# A nanobody against a molybdopterin synthase sulfur carrier subunit

The target was the molybdopterin synthase sulfur carrier subunit from an unclassified Candidatus Bathyarchaeota, and the binder was a 120-residue nanobody. All structures and binding outcomes here were computed, not measured.

Target sequence: MGKVKVKFFSHLRYATGMKETDMEIDDGEMLIKLIERLIQKFGSNFEDRIKDKETGTLAPFLIMVGQEEISSVNGDLNHRLSNGDVVSLLDPVGGG

Starting design: QVQLVETGGGLVQAGGSLRLSCAASGNISRIDLMGWFRQAPGKQRELVAAITRGGDADYADSVKGRFTISRDNTKGSVYLQMNSLKPEDTAVYYCAAFEFSRDRGVSSYWGRGTQVTVSS

In silico complex, binder last:
């Protein structure tokens, strides 16, 4: 059982209502599972921002796990997380 | 293809200021997010500041209140105003730009970096 800090950039801050949140994870939990937990926590406002409604797959955003760059599209979402990781989600679309 | 060139680094006394500039060339119309990263000797590269096309900025906690990122979308340029510099700000600073695509995912472009050295 571990914990990661998830940080939300720009538009994702508005979708979640916060800059960051702590998330409990299972040891070695895959990044895709963390994304599923975030959807459960923040609901449709967040889901609608990170998913393409027509396909049901993820929209493009950048995921930083420590120093690793992971694309939500075509990236390694099976990347395993460790206790103490900082996971940043960067969405290119600003307010507006 | 996008190319990034940083300028404005140098040696400065603690408490001083520097302004970094990053000039982008190539197909800059697709760049969605730009930012500054830094890497100190023996440390991993870290995000310093990032700014969206719409002007939303975010900063590392260690620089908040001292650094300001700004962006000229027409030129594809990004700037970092660094005030109240501390020795721990010493690092190579890298400009980065990111393009987001539903089909290709995230493409990243990096400059070669510019050295910032803050003496006590």
């Amino acid at each position: 059982m571990g914990k990661v800090k998830v940080k939300f950039f720009s538009h994702l801050r508005y979708a979640t209502g916060m800059k960051e949140t702590d998330m409990e994870i299972d040891d070695g939990e895959m990044l895709i599972k963390l994304i599923e937990r975030l959807i459960q926590k923040f609901g449709s406002n967040f889901e609608d921002r990170i998913k393409d409604k027509e396909t049901g797959t993820l929209a493009p955003f950048l995921i930083m796990v420590g120093q690793e760059e992971i694309s939500s599209v075509n990236g390694d979402l099976n990347h395993r997380l460790s206790n103490g990781d900082v996971v940043s989600l960067l969405d290119p679309v600003g307010g507006g | 293809q996008v190319q990034l060139v940083e300028t404005g680094g140098g040696l400065v006394q603690a408490g001083g200021s520097l302004r970094l500039s990053c000039a982008a060339s190539g197909n800059i119309s697709r760049i969605d997010l730009m930012g500054w990263f830094r890497q100190a000797p023996g440390k991993q590269r870290e995000l310093v500041a990032a700014i969206t096309r719409g002007g939303d900025a975010d900063y590392a906690d260690s620089v908040k209140g001292r650094f300001t990122i700004s962006r000229d979308n027409t030129k594809g340029s990004v700037y970092l105003q660094m005030n109240s510099l501390k020795p721990e700000d010493t690092a190579v600073y890298y400009c980065a730009a990111f393009e987001f695509s539903r089909d290709r995912g995230v493409s990243s472009y990096w400059g070669r970096g510019t050295q910032v050295t803050v003496s006590s």

Numbering runs sequentially along each chain, not by an antibody scheme.

The starting design laid CDR3 across the target's strands. Binder Phe98, Phe100 and Val106 gathered around target Leu62, binder Ser108 and Trp110 hydrogen-bonded to target Glu69, and binder Arg102 formed a salt bridge with target Asp52. CDR2 reached the target's Phe9, Arg13 and C-terminal tail, while Leu33 of CDR1 rested on target Leu90.

## Variant 1: F98W/S101N

In CDR3, Phe98 packed on target Leu62, and Ser101 grazed target Pro60 and Val73. Benchmarked against the starting design, F98W/S101N ranked higher for predicted binding and became the best design so far.

Trp98 kept the Leu62 contact and added a hydrogen bond to target Glu69, while Asn101 stayed peripheral. The indole NH, which phenylalanine lacks, plausibly helped, though neither swap was tested alone.

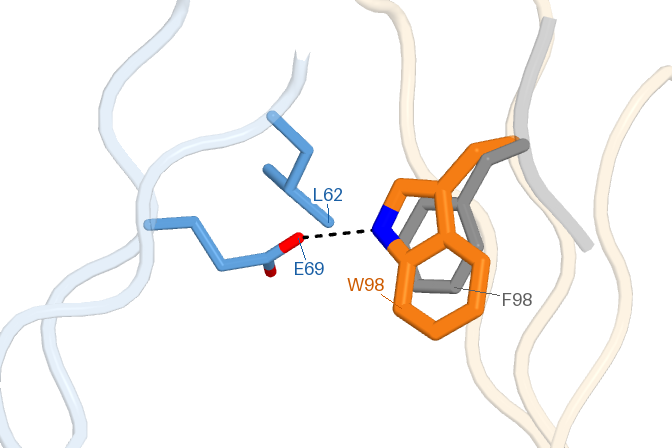
F98W beside target Leu62 and Glu69, with the old side chain gray, the new one orange and target residues blue. Each close-up shows one of several predicted models, with close polar atoms joined by dashes; the text follows the consensus of the predictions, so the two can differ.

## Variant 2: D58I/W98R

Asp58 in CDR2 touched target Phe9, hydrogen-bonded to the Ser10 backbone and formed a salt bridge with Arg13. Trp98 engaged target Leu62 and Glu69. Applied to the best design so far, D58I/W98R was predicted to strongly disfavor binding and was dropped.

The nanobody adopted a different pose, with Ile58 only brushing target Met64 and Arg98 against target Ala59, Pro60 and Pro92. Removing a charge pair and an aromatic contact together probably undid the original fit.

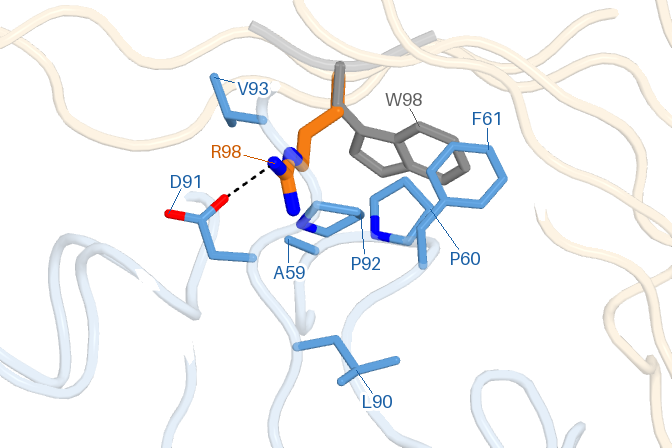
W98R near target Ala59, Pro60 and Pro92, with the old binder laid onto the new pose.

## Variant 3: D32L/D56F

Asp32 in CDR1 lightly touched target Pro92, and Asp56 in CDR2 hydrogen-bonded to target Ser10. In this variant, the modelled interaction was roughly preserved, and neither swap was kept.

Leu32 packed on target Pro92, and Phe56 on target Ser10 and Tyr14. That packing may only have offset the hydrogen bonds to Ser10 lost from binder positions 56 and 58.

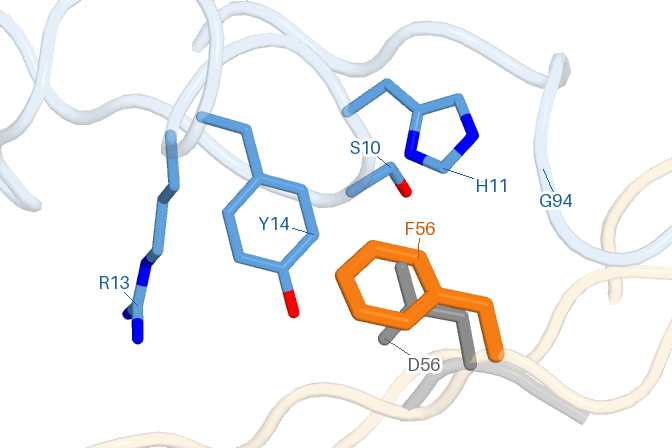
D56F among target Ser10, Tyr14 and Gly94.

## Variant 4: F100R/N101E

Phe100 in CDR3 nestled against target Pro60, Phe61, Leu62 and Pro92, and its neighbor Asn101 grazed Pro60. With F100R/N101E, the predicted outcome for binding was a steep decline, and the pair was discarded.

No reliable binding arrangement emerged. A charged arginine probably suited that nonpolar patch poorly, although Glu101 may have contributed.

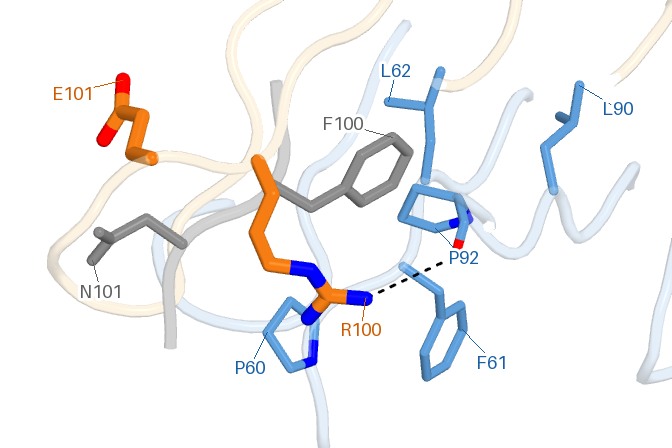
F100R/N101E with target Pro60, Phe61, Leu62 and Pro92.

## Variant 5: T52I/G105A

Thr52 in CDR2 skimmed target Ser10 and the stretch from Asp91 to Val93. Gly105 in CDR3 skimmed target Ser71, Val73 and Asn74. The variant was expected to bind far less avidly than the best design so far and was set aside.

Ile52 packed on target Phe9 and Val93, while Ala105 made little contact. Elsewhere, binder Asp58 and Asp103 lost hydrogen bonds to target Ser10 and Asn74, and binder Asp61 lost a salt bridge to target Lys19. The added bulk may have nudged these polar pairs apart.

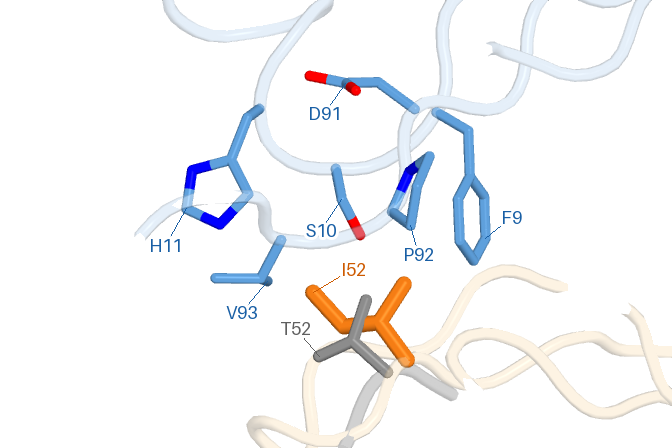
T52I near target Phe9, Ser10 and Val93.

## Variant 6: A50Y/F100Y

Ala50 in CDR2 had no stable contact, while Phe100 covered the target's Pro60 to Leu62 stretch and Pro92. Swapped into the best design so far, A50Y/F100Y impaired predicted binding and was not retained.

Tyr50 reached target Phe9, Ser10 and Leu90, but binder Leu33 lost Leu90 and Tyr100 lost target Leu62. The backbone hydrogen bond to target Asn74 passed from binder Asp103 to Arg104. The new packing seemingly came at the expense of existing contacts.

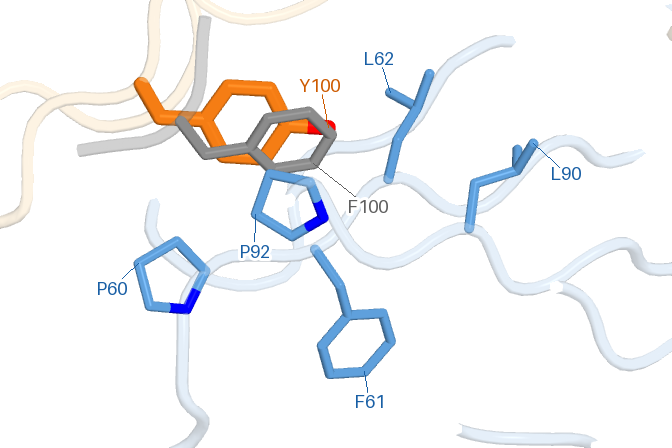
F100Y with target Pro60, Leu62, Leu90 and Pro92.

## Variant 7: D56N/F100Y

Asp56 hydrogen-bonded to target Ser10, and Phe100 occupied the patch beside target Leu62. Benchmarked against the best design so far, D56N/F100Y ranked far lower for predicted binding and was dropped.

Asn56 made no lasting contact. Tyr100 hydrogen-bonded to the target's Leu90 backbone but again lost Leu62, suggesting that the hydroxyl repositioned the ring. Binder Thr52 gained packing on target Val93, and binder Arg104 again took over the bond to target Asn74.

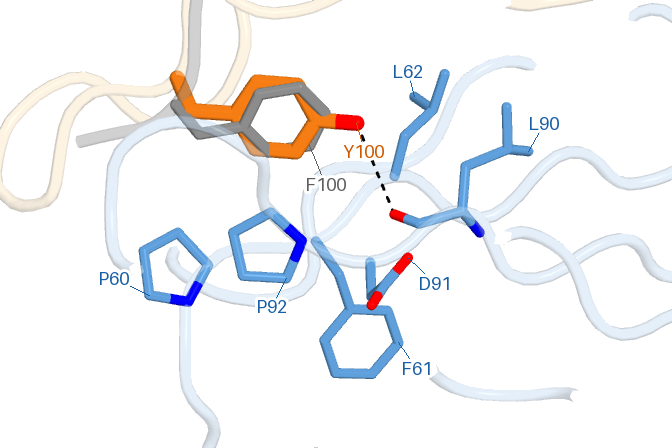
F100Y beside target Leu62, Leu90 and Asp91.

## Variant 8: V106W/S108Y

In CDR3, Val106 packed on target Phe61, Leu62 and Ser71, with a backbone hydrogen bond to Ser71. Ser108 hydrogen-bonded to target Glu69. Applied to the best design so far, V106W/S108Y heavily disfavored computed binding and was rejected.

The complex could not be modelled with confidence. Two large rings probably overcrowded a stretch where small side chains had let CDR3 lie close to the target's strand.

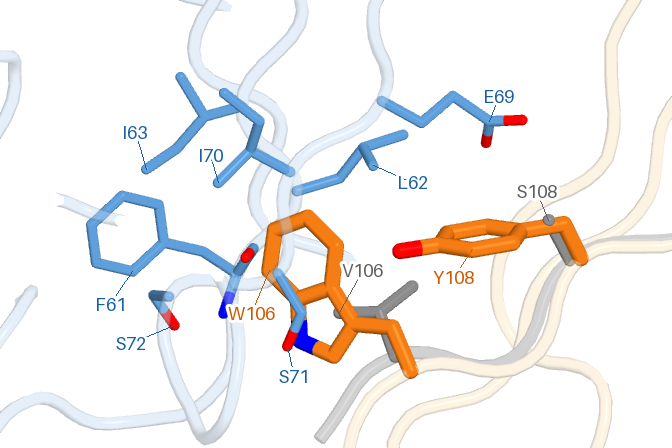
V106W/S108Y laid onto the earlier design's pose, near target Leu62, Glu69 and Ser71.

## Variant 9: G54D/D56H

In CDR2, Gly54 had no consistent contact, and Asp56 hydrogen-bonded to target Ser10. In the G54D/D56H variant, the predicted interaction was greatly strengthened, making it the best design so far.

His56 packed on target Ser10, Tyr14 and Gly94, Asp54 brushed the target's Gly94 and Gly95, and binder Asp32 settled onto target Pro92. The imidazole may have suited this partly polar site by offering a flat ring that was itself polar, but its share could not be separated from that of Asp54.

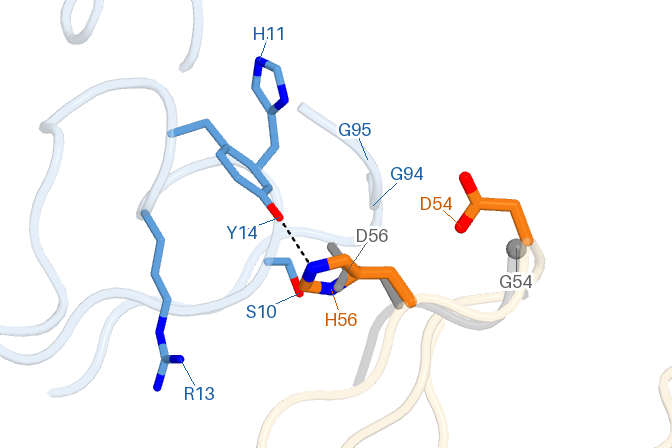
G54D/D56H with target Ser10, Tyr14, Gly94 and Gly95.

## Variant 10: H56D/V106I

His56 lay against target Ser10, Tyr14 and Gly94, while Val106 packed on target Phe61, Leu62 and Ser71 and hydrogen-bonded to the last. The predicted outcome of H56D/V106I was a sharp decline in binding, so neither swap was kept.

Asp56 touched only target Ser10, regaining its hydrogen bond. Ile106 retained only packing on target Ser71, and binder Asp103 lost its bond to target Asn74. Both loops appeared to loosen, so either swap could have been responsible.

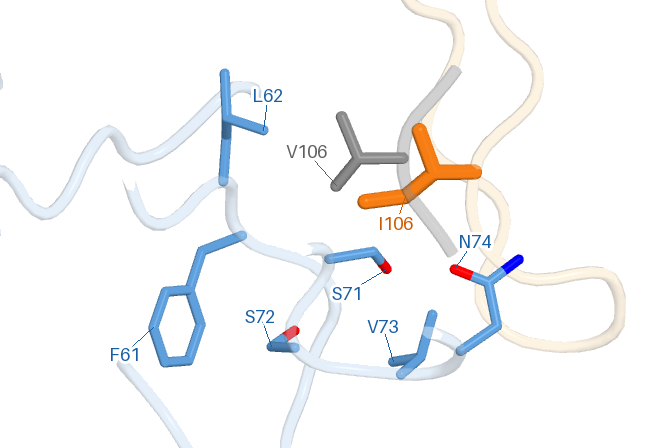
V106I near target Phe61, Leu62, Ser71 and Asn74.

## Variant 11: W98R/S108R

Trp98 and Ser108 both hydrogen-bonded to target Glu69, and Trp98 also packed on target Leu62. The variant was expected to bind much less avidly than the best design so far and was discarded.

The modelling gave no dependable placement. Arginines might seem natural partners for a glutamate, but two long, charged side chains probably could not reproduce the close fit beside the target's nonpolar Leu62.

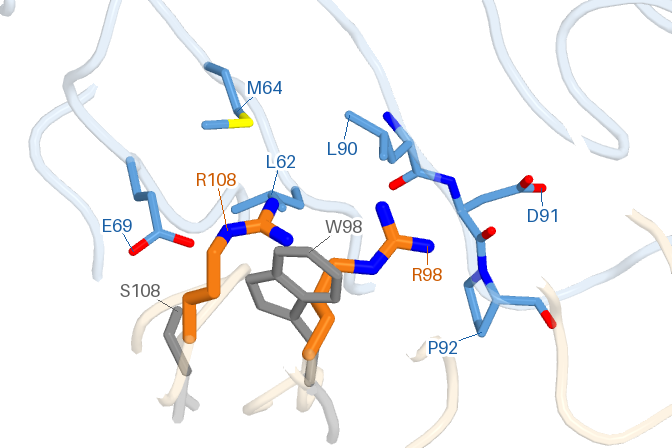
W98R/S108R laid onto the earlier design's pose, near target Leu62, Met64 and Glu69.

## Variant 12: L33K/G105Y

Leu33 in CDR1 packed on target Leu90, and Gly105 passed close to target Ser71, Val73 and Asn74. Swapped in together, L33K/G105Y severely impaired predicted binding and went no further.

The nanobody's position became uncertain. Lysine may have brought charge into a hydrophobic contact, and tyrosine may have lacked room where glycine had fitted.

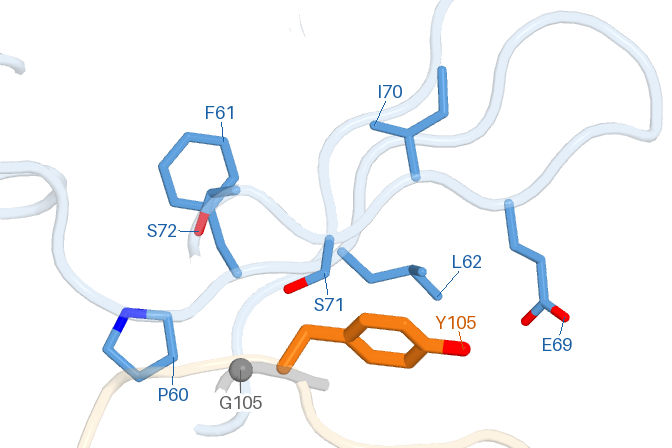
G105Y laid onto the earlier design's pose, near target Phe61, Leu62 and Ser71.

## Variant 13: T52I/F100I

Thr52 now packed on target Pro92 and Gly94, and Phe100 still spanned target Pro60, Phe61, Leu62 and Pro92. Benchmarked against the best design so far, T52I/F100I ranked much lower for computed binding and was set aside.

Ile100 lost target Leu62, and both Ile52 and binder His56 lost target Gly94. Binder Val106 gave up target Phe61 and its hydrogen bond to Ser71, while binder Lys64 approached the like-charged target Arg13. These scattered changes suggested that the whole interface had shifted.

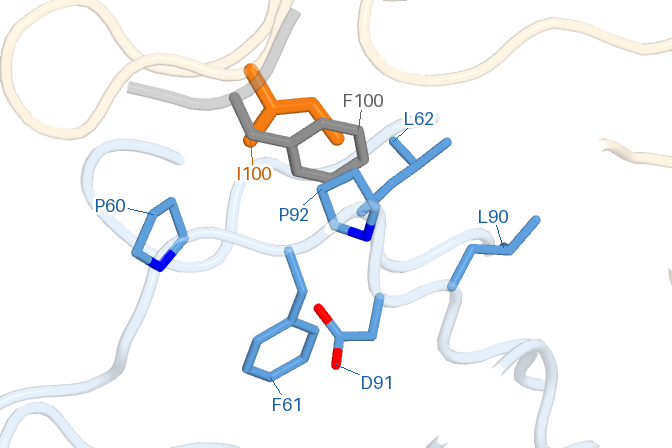
F100I with target Pro60, Phe61, Leu62 and Pro92.

## Variant 14: D58T/S108N

Asp58 packed on target Phe9 and Arg13, with a salt bridge to Arg13 and a hydrogen bond to the Ser10 backbone. Ser108 hydrogen-bonded to target Glu69. Applied to the best design so far, D58T/S108N was predicted to strongly disfavor binding and was dropped.

No trustworthy pose was found. Although both replacements were polar, threonine could not supply a salt bridge, and asparagine may have been too long for the serine's place.

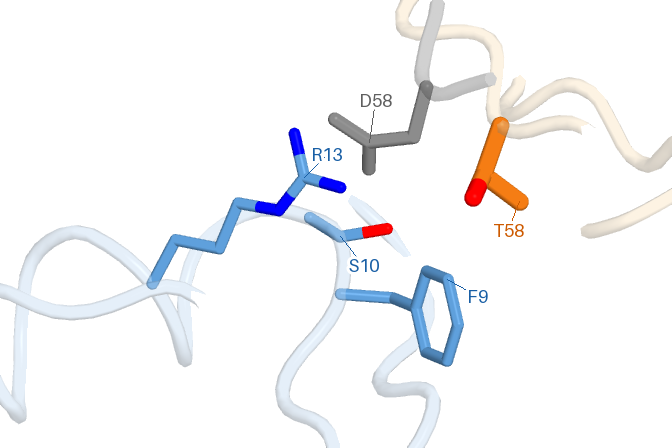
D58T facing target Phe9, Ser10 and Arg13.

## Variant 15: N101D/V106I

Asn101 only grazed target Pro60, while Val106 combined packing on target Phe61, Leu62 and Ser71 with a backbone hydrogen bond to Ser71. In this variant, the modelled interaction was greatly weakened, and the swaps were rejected.

Asp101 remained marginal. Ile106 kept the packing but lacked the hydrogen bond, as in variant 10, so its extra carbon may have held the backbone away. The contacts only partly explained so large a drop.

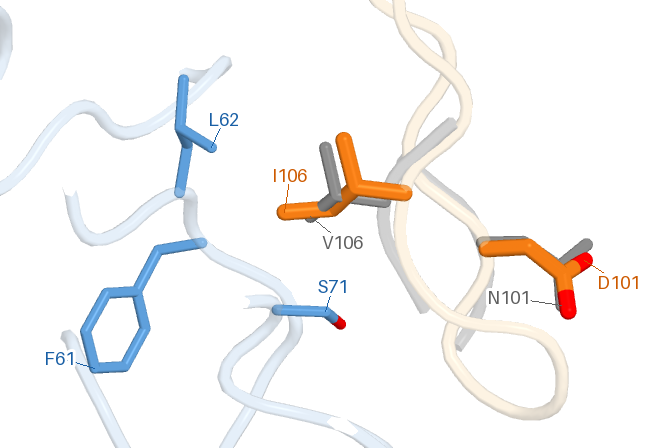
N101D/V106I with target Phe61, Leu62 and Ser71.

## Variant 16: A50I/D103F

Ala50 still had no steady partner, and Asp103 in CDR3 made a backbone hydrogen bond to target Asn74. With A50I/D103F, the predicted outcome for binding was an improvement, and this became the best design so far.

Ile50 packed on target Phe9 and Leu90, and Phe103 preserved the backbone bond. Binder Thr52 lost target Pro92, and binder His56 lost target Ser10. Isoleucine may have filled a gap without displacing binder Leu33, unlike the earlier tyrosine, though Phe103 could also have helped.

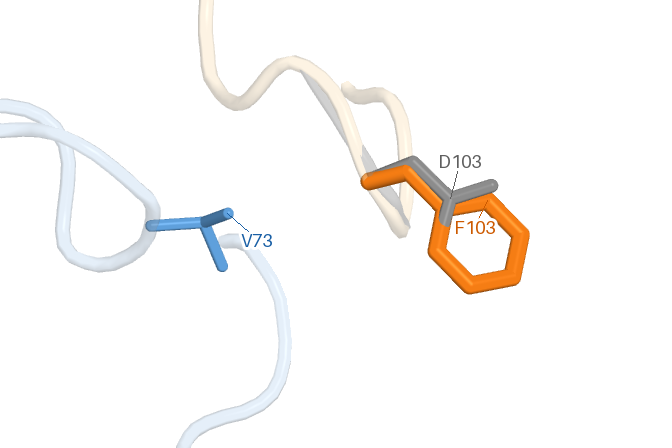
D103F beside target Val73.

## Variant 17: D54E/F100L

Asp54 brushed target Gly94, and Phe100 held its usual patch around target Leu62. The variant was expected to bind far less avidly than the best design so far and was not kept.

Glu54 remained peripheral. Leu100 lost target Leu62 and binder Val106 lost target Phe61, while binder Gln44 gained a contact with target Gln67. Leucine, though hydrophobic, probably could not span the patch as phenylalanine had.

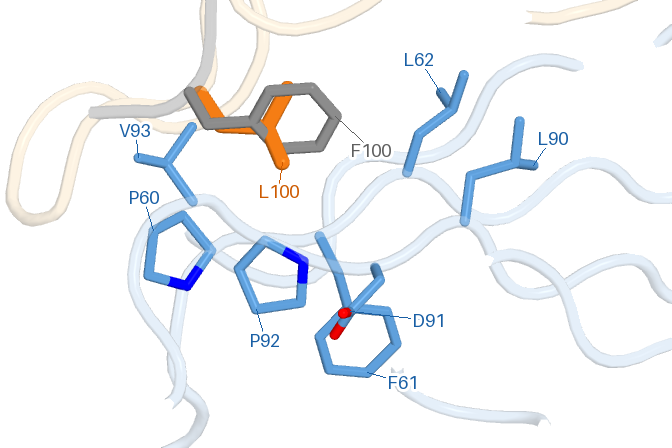
F100L with target Pro60, Phe61, Leu62 and Pro92.

## The final design

The best design overall was variant 16, carrying A50I/G54D/D56H/F98W/S101N/D103F. Its interface was modelled confidently, and it was predicted to bind far better than the start.

Final design: QVQLVETGGGLVQAGGSLRLSCAASGNISRIDLMGWFRQAPGKQRELVAIITRDGHADYADSVKGRFTISRDNTKGSVYLQMNSLKPEDTAVYYCAAWEFNRFRGVSSYWGRGTQVTVSS

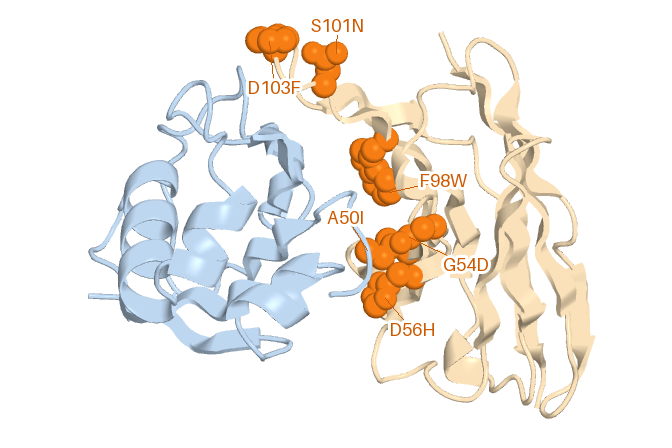
The whole final complex, with the target pale blue, the binder pale orange and side chains that differ from the start as orange spheres.

## What this target wants

Because swaps came in pairs, these preferences are inferences. The predictions favored a hydrophobic center on target Leu62, built from binder Trp98, Phe100 and Val106. Tyrosine, isoleucine and leucine at position 100 all lost Leu62, and only valine at 106 kept the backbone bond to target Ser71. Binder Leu33 and Ile50 extended the packing over target Leu90 and Phe9.

Around that center, the predictions favored well-placed polar partners: binder Asp58 for target Arg13 and Ser10, and binder Trp98, Ser108 and Trp110 for target Glu69. Near the target's Tyr14 and tail, they favored binder His56 together with Asp54.

The changes to avoid, by these predictions, were positive charge at binder positions 33, 98 or 100, extra bulk at 52, 105, 106 or 108, and removal of the carboxylate at 58.